# Side-chain swaps in an antibody Fv against a Tumebacillus protein

The target is the Halobacterial output domain-containing protein from Tumebacillus: MTDTNNSHLDPLLEEEPIDDIDLLLLSWAQMAAIEMIVADEEAMEAKTDLVALLMTDYDVTDITLIERTYEHYEISFRQGGEVKTVRFDTSEVESIYDL

The starting Fv, numbered sequentially along each chain: VH: EVQLVESGGGLVQPGGSLRLSCAASGFIFSRFSMNWVRQAPGKGLEWVGEIGKKSSGYTTHYAESVKGRFTISRDDSKNSLYLQMNSLKTEDTAVYYCARLYRFKYKGVLLYAVIEPWGQGTTVTVSS VL: DIVMTQTPLSLSVTPGQPASISCKSSQSLESRKGNTFLNWVLQKPGQSPQRLIYEVSTRTSGVPDRFSGSGSGTDFTLKISRVEAEDVGVYYCMQLLGRLTFGQGTKLEIK

Here is the predicted structure of the unmutated complex.
Amino acid sequence: MTDTNNSHLDPLLEEEPIDDIDLLLLSWAQMAAIEMIVADEEAMEAKTDLVALLMTDYDVTDITLIERTYEHYEISFRQGGEVKTVRFDTSEVESIYDL
Amino acid sequence: EVQLVESGGGLVQPGGSLRLSCAASGFIFSRFSMNWVRQAPGKGLEWVGEIGKKSSGYTTHYAESVKGRFTISRDDSKNSLYLQMNSLKTEDTAVYYCARLYRFKYKGVLLYAVIEPWGQGTTVTVSS
Amino acid sequence: DIVMTQTPLSLSVTPGQPASISCKSSQSLESRKGNTFLNWVLQKPGQSPQRLIYEVSTRTSGVPDRFSGSGSGTDFTLKISRVEAEDVGVYYCMQLLGRLTFGQGTKLEIK
Repeated sequence: MTDTNNSHLDPLLEEEPIDDIDLLLLSWAQMAAIEMIVADEEAMEAKTDLVALLMTDYDVTDITLIERTYEHYEISFRQGGEVKTVRFDTSEVESIYDL
Repeated sequence: EVQLVESGGGLVQPGGSLRLSCAASGFIFSRFSMNWVRQAPGKGLEWVGEIGKKSSGYTTHYAESVKGRFTISRDDSKNSLYLQMNSLKTEDTAVYYCARLYRFKYKGVLLYAVIEPWGQGTTVTVSS
Repeated sequence: DIVMTQTPLSLSVTPGQPASISCKSSQSLESRKGNTFLNWVLQKPGQSPQRLIYEVSTRTSGVPDRFSGSGSGTDFTLKISRVEAEDVGVYYCMQLLGRLTFGQGTKLEIK
């Protein structure tokens, strides 16, 4: 009944910040997946750089892989004091193994 | 807040020299490549050059139009990027911007890239 | 270097009408993993450039959904479904795959 649209900036506008975050978190997950199978200095350094960028530009901290299944990686993180999660298809994340 | 502020622009005669600075704040400067981009009056954007981050060995690359005359350097302890411009020509008249570049590569494959922020620009005028 | 070619170089649009800008690259902007490194940048009058769209079609936070990007390989398009007064400025396509290169720019004006 009542429209809860907060302004002309709401669901039809992509004011929500997550888009850049999703690509960066996917990249983080890919490096984490590499580290599960091999010690890889390049992957470790890249992951450190991604964490720094996510923190400074998006106020994202506490990035943690909380679930890994044959279907999904689930990543938790803190942003603006809130704990949030995102899921990626395992096939998308682990495609990094083809390199 | 992530910021870039250019300074050092001014009026200089052809054949002269000028040094531009770009002060960075709000991010870990040493982890990013930095770029200079310029815009001549009434013209489009033109890449001038880049300097790599610490882990890449601070490698530099230049547009052909400035190679041999311009030198990009950085001082990570001062969060500062520099452009030394020598043998200036009237064609070098432009607003000069610095911009932060992040490229995420793994095994030589580019997986993500972003260029932001841009500074506000500093004006260089090369005129008799 | 990768050459970026924009058309048209100038647009004059009645408010509320659509606009479309084409960008062609001299080689594919895709990496081996299929990501495509094509950005659109807007420079409003008297301002520095700012990122509008990245990865062909993804809007930067705060960019209205009347802006949309599309394309693949070497052919890309920016569309504005309903041009508004605040949309005036110069639009550049640019690529991040190699050394940075830009299209010539498309100046958008309100008629």

Nothing here has been assayed; all structures and effects on binding are a model's predictions.

## The VH loops and their polar contacts

The first candidate is VH S55K/Y106V/Y112R. VH S55 grazes target E45, and VH Y112 rests on target L23 and L24. VH Y106 nestles among target M31, I34, D40, E42, A43 and I96, hydrogen-bonding to D40. In summary, the prediction is a neutral change, so the starting design remains the current lead.

VH K55 forms a salt bridge with target E45, VH V106 reaches only target M31 and L99, and VH R112 hydrogen-bonds to target S27 and the L23 backbone. The new polar contacts may offset the lost packing.

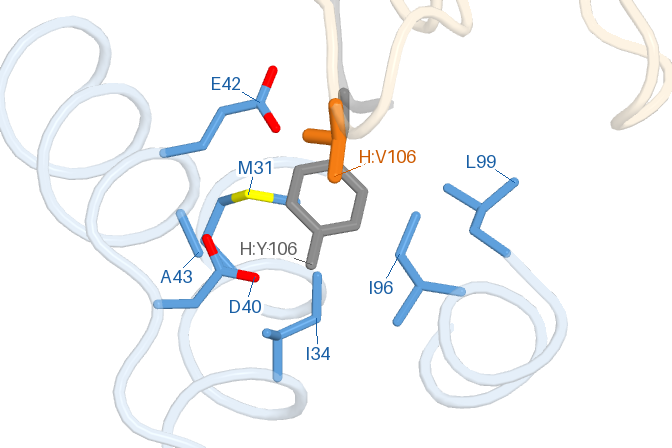
VH Y106V, with the old side chain in gray, the new in orange, and target residues including M31, D40 and L99 in blue. These views use one predicted model apiece and draw its polar contacts as dashes; some don't hold up in repeat predictions, and the text doesn't count them.

Next, VH R31H/K53H/R100A replaces three salt-bridging residues: VH R31 and K53 pair with target D49, and VH R100 with target D57. The model suggests these swaps may make the binder less potent than the current lead, which stays.

No reliable pose emerges. Histidine is mostly uncharged at neutral pH, so lost charge pairing is a plausible cause, though no single swap can be blamed.

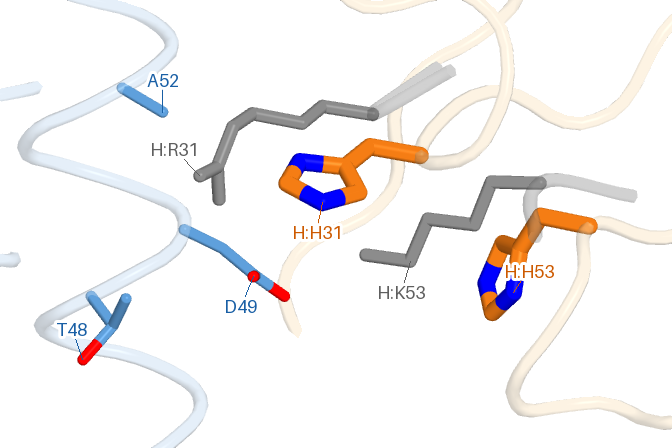
VH R31H/K53H near target T48, D49 and A52.

## CDR-H1 and CDR-H2 along a target helix

VH I28W changes a residue that only brushes target A52. Predicted binding after this swap is tentatively improved, and the candidate becomes the current lead.

VH W28 lies against target A52 and M55. Its broad ring probably covers helix surface that the shorter, branched isoleucine hardly reaches.

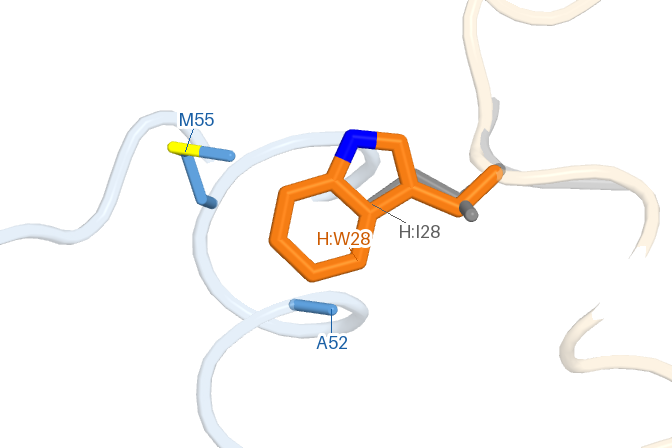
VH I28W beside target A52 and M55.

VH S55R replaces a serine that now hydrogen-bonds to target E45. Computationally, this candidate binds comparably to the current lead, and the serine stays.

VH R55 forms a salt bridge with target E45, as lysine did. The charge pair may barely repay the cost of shedding water and ordering a long side chain.

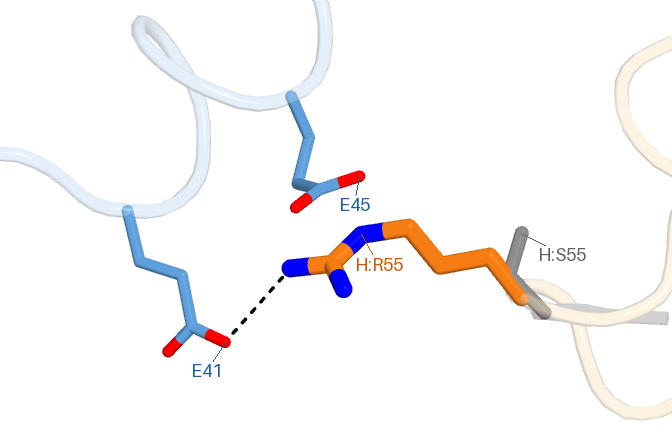
VH S55R with target E41 and E45.

## CDR-H3 and the VL loops

In VH Y102G/K107I with VL T60F, three sites change. VH Y102 sits on target D49, L50 and L53; VH K107 touches target L99 and hydrogen-bonds through its backbone to target E42; VL T60 skims target D20. Given these swaps, the binder is expected to bind far worse, and none is kept.

The model cannot place this binder with confidence. Trading a well-packed ring for flexible glycine could be costly, but the other swaps may contribute.

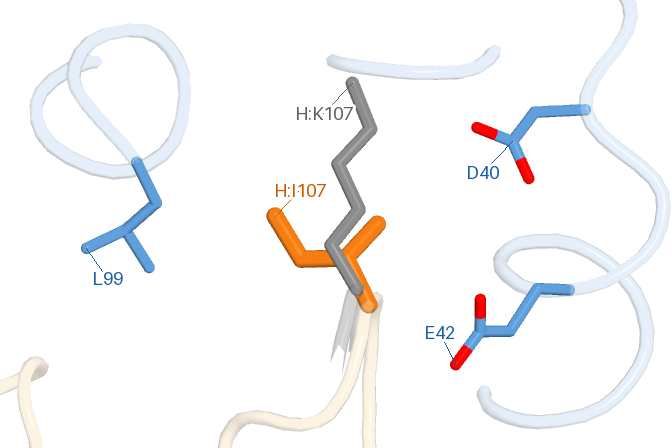
VH K107I with target D40, E42 and L99.

VH Y102F removes only the hydroxyl from the ring on target D49, L50 and L53. With this swap, the modelled complex seems more tightly bound, and it becomes the current lead.

VH F102 keeps the same neighbors. The pose shifts, adding a salt bridge from VH R31 to target E45 and a hydrogen bond from VH Y112 to target D20. A wholly nonpolar ring probably suits the leucines better.

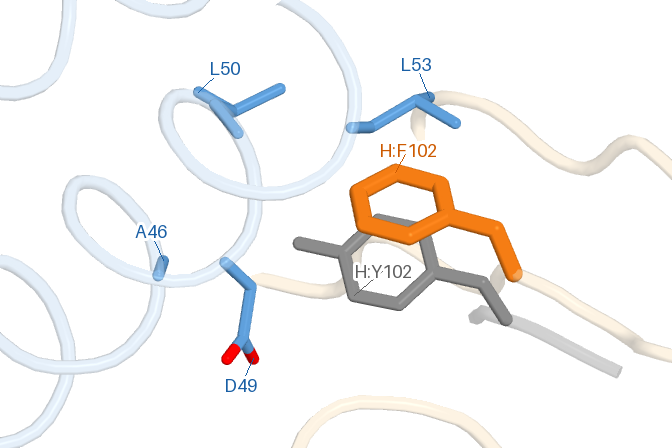
VH Y102F among target A46, D49, L50 and L53.

VL K33L replaces a lysine that hydrogen-bonds to target S95. The predicted verdict is a neutral change, and the current lead stands.

VL L33 leans on target L99, while a shift in pose separates VH R31 from target E45. Nonpolar gains and polar losses may roughly cancel.

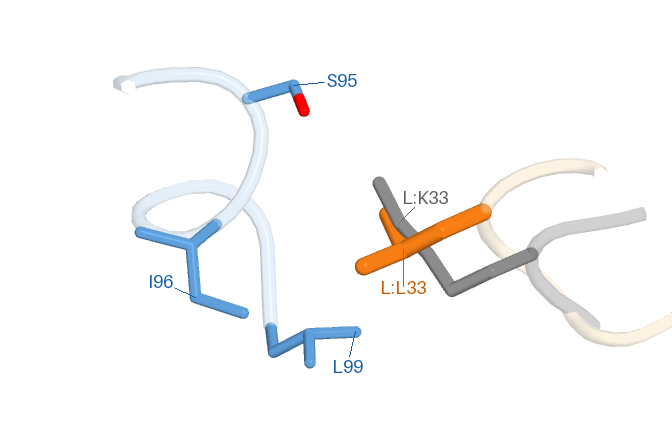
VL K33L near target S95, I96 and L99.

VH F102L with VL T60I alters the ring on target D49, L50 and L53, plus a threonine with no lasting target contact. By prediction, the pair may leave the binder far less potent than the current lead, so it is dropped.

In a shifted pose, VH L102 retains only target L53, and VL I60 grazes target I18, D19 and D20. Losing the ring is a plausible cause. However, both candidates that remove it also put a bulkier residue at VL 60, so the effects cannot be separated.

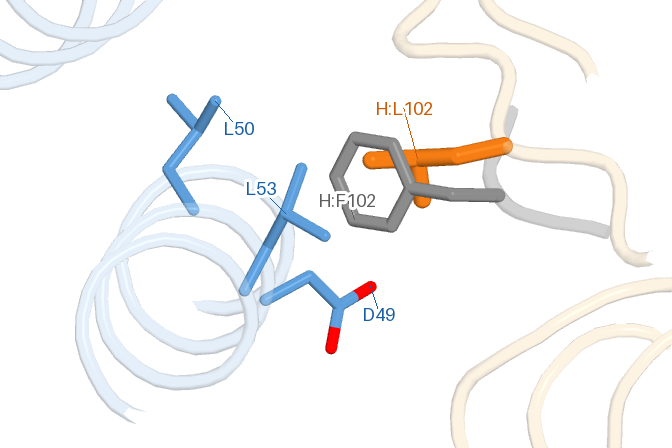
VH F102L with target D49, L50 and L53.

## Aromatic contacts in CDR-H3 and CDR-H1

VH Y112F trims a tyrosine that hydrogen-bonds to target D20 and lies on target L23 and L24. Computed binding after the swap is tentatively unchanged, and the tyrosine stays.

VH F112 keeps only target L24, while VL E55 picks up target L23. The hydroxyl's bond apparently adds little net benefit.

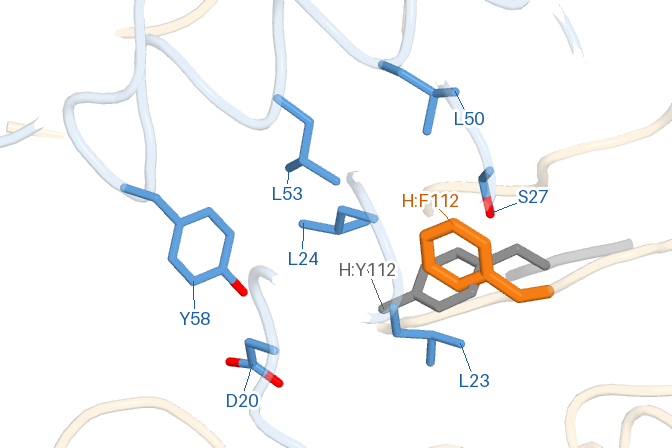
VH Y112F with target residues including D20, L23 and L24.

VH W28M exchanges the ring on target A52 and M55 for a flexible chain. In the computation, this candidate binds about as well as the current lead, which keeps its tryptophan.

VH M28 still covers target A52 but not M55, and the pose moves, opening the salt bridges from VH R31 to target E45 and VL R51 to target D20. Reaching target A52, as both methionine and tryptophan do, may matter more than being aromatic.

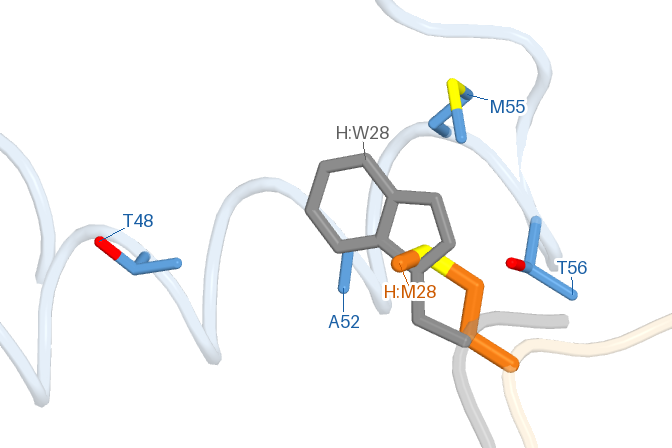
VH W28M beside target T48, A52, M55 and T56.

## Along CDR-H3 and the target's C-terminus

In VH F104V/K105S, the phenylalanine being replaced contacts target S27, M31, A46 and L50, while the lysine just brushes target E42 and A46. Given this pair, the binder is predicted to bind better, and both swaps enter the current lead.

VH V104 retains target A46 and L50, and VH S105 remains peripheral. The pose shifts, and VH L111 now meets target M31. Smaller side chains may let the loop settle more comfortably, though neither swap is tested alone.

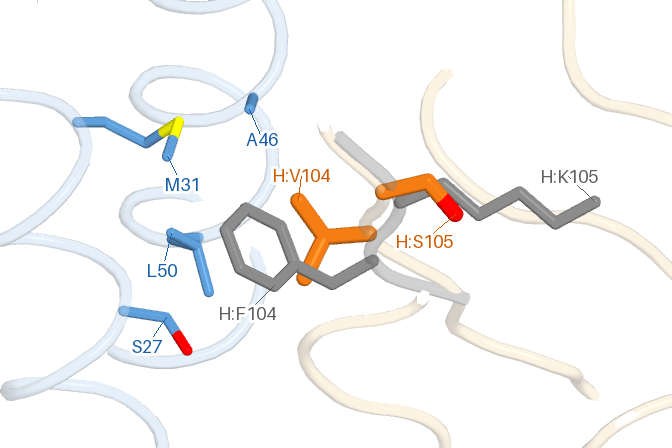
VH F104V/K105S with target S27, M31, A46 and L50.

VH G108K/V114F enlarges two residues that scarcely reach target E42 and L53, respectively. With these swaps, the predicted complex seems more loosely bound, and the current lead is retained.

VH K108 still only grazes target E42, while VH F114 now presses on target L53. The contacts do not explain the loss; loop strain or crowding is possible.

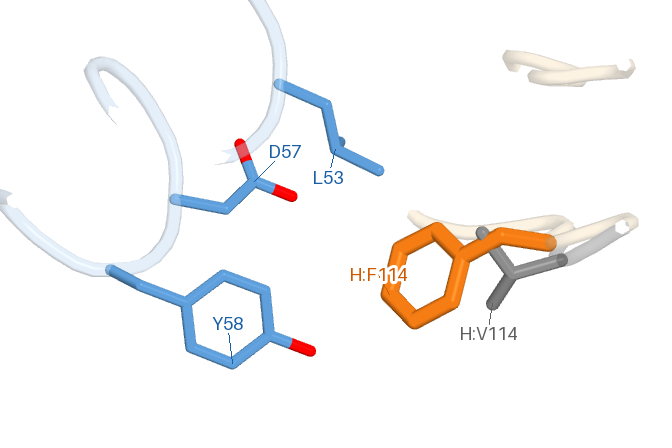
VH V114F near target L53, D57 and Y58.

The next candidate joins VH V104P to VL K33L/T58N. VH V104 rests on target A46 and L50, while VL K33 and T58 lightly touch target S95 and I18, respectively. In sum, the model predicts an improvement, and this becomes the current lead.

VH P104 only skims target L50, as VL N58 does target L23. VL L33 settles against target I96 and L99, VL R32 also meets target L99, and the VH L111 backbone hydrogen-bonds to target S27. Proline may steady the loop while leucine adds nonpolar contact. VL K33L alone was neutral on an earlier lead, so the credit goes to the combination.

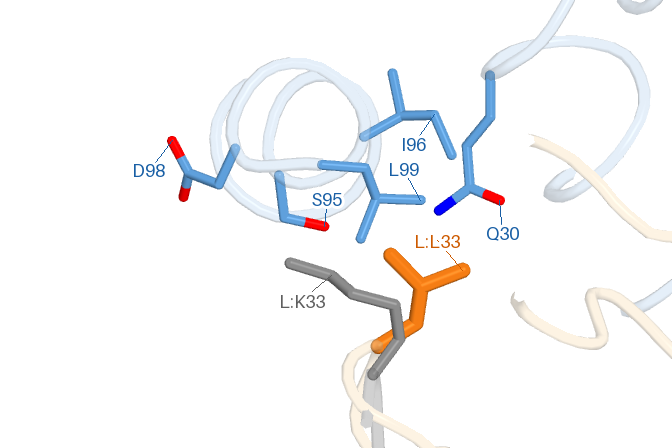
VL K33L with target Q30, S95, I96, D98 and L99.

VH K107P replaces the lysine that touches target L99 and bonds through its backbone to target E42. Predicted binding after this swap is tentatively reduced, so the lysine stays.

VH P107 contacts target E42 without the hydrogen bond, and VH Y106 loses target I96. Proline has no backbone NH to donate, which likely explains the cost.

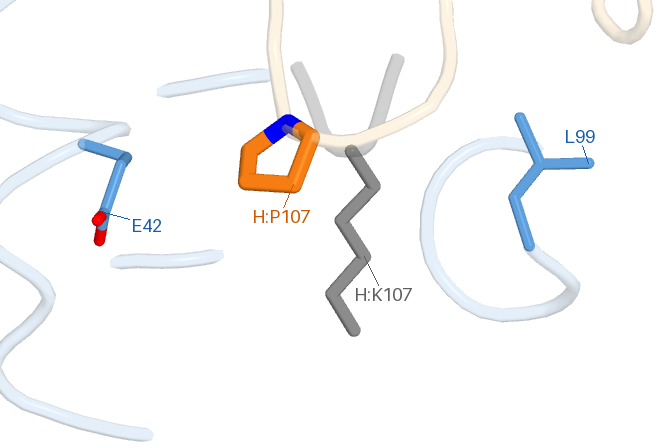
VH K107P beside target E42 and L99.

VH K107G removes the side chain from that same lysine at target E42 and L99. Computationally, the candidate binds on a par with the current lead, which is unchanged.

VH G107 loses target L99 but preserves the backbone bond to target E42, although VH L111 lets go of target S27. Set beside proline, this suggests that the backbone matters more here than the side chain.

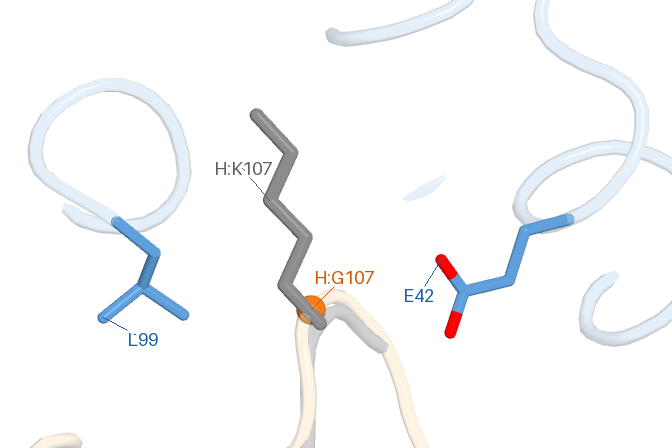
VH K107G beside target E42 and L99.

## The whole interface

The best design carries VH I28W/Y102F/F104P/K105S and VL K33L/T58N. Its interface is modelled with confidence, and it is predicted to bind far better than the start.

Its sequence is: VH: EVQLVESGGGLVQPGGSLRLSCAASGFWFSRFSMNWVRQAPGKGLEWVGEIGKKSSGYTTHYAESVKGRFTISRDDSKNSLYLQMNSLKTEDTAVYYCARLFRPSYKGVLLYAVIEPWGQGTTVTVSS VL: DIVMTQTPLSLSVTPGQPASISCKSSQSLESRLGNTFLNWVLQKPGQSPQRLIYEVSNRTSGVPDRFSGSGSGTDFTLKISRVEAEDVGVYYCMQLLGRLTFGQGTKLEIK

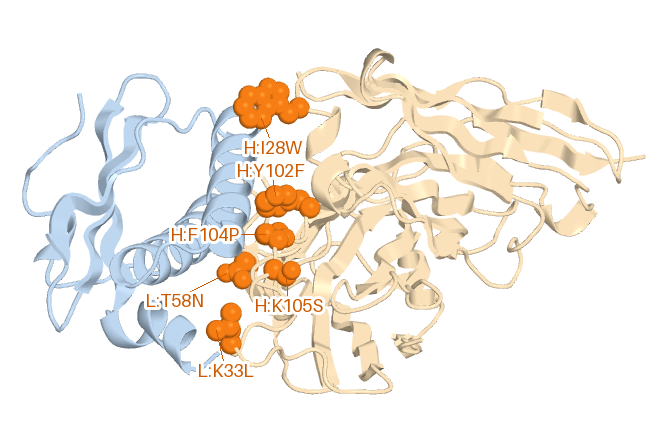
The final complex, with the target pale blue, the binder pale orange, and side chains that differ from the start as orange spheres.

The predictions favor positive charges facing the target's acidic residues: VH R31 at target E45 and D49, VH K53 at target D49, VH R100 at target D57, and VL R51 at target D20. They also favor nonpolar cover on the helices, with phenylalanine at VH 102 and a long hydrophobic residue at VH 28. Compact residues at VH 104 and 105 and leucine at VL 33 are favored within the combinations tried.

VH Y106 and VL Y54 supply packing and hydrogen bonds, although the former can be replaced alongside other swaps and the latter is untested. VH 107 appears to need a backbone NH for target E42.

The predictions argue against proline at VH 107, removing the basic residues at VH 31, 53 and 100 together, enlarging VH 108 and 114 together, and losing the VH 102 ring while adding bulk at VL 60.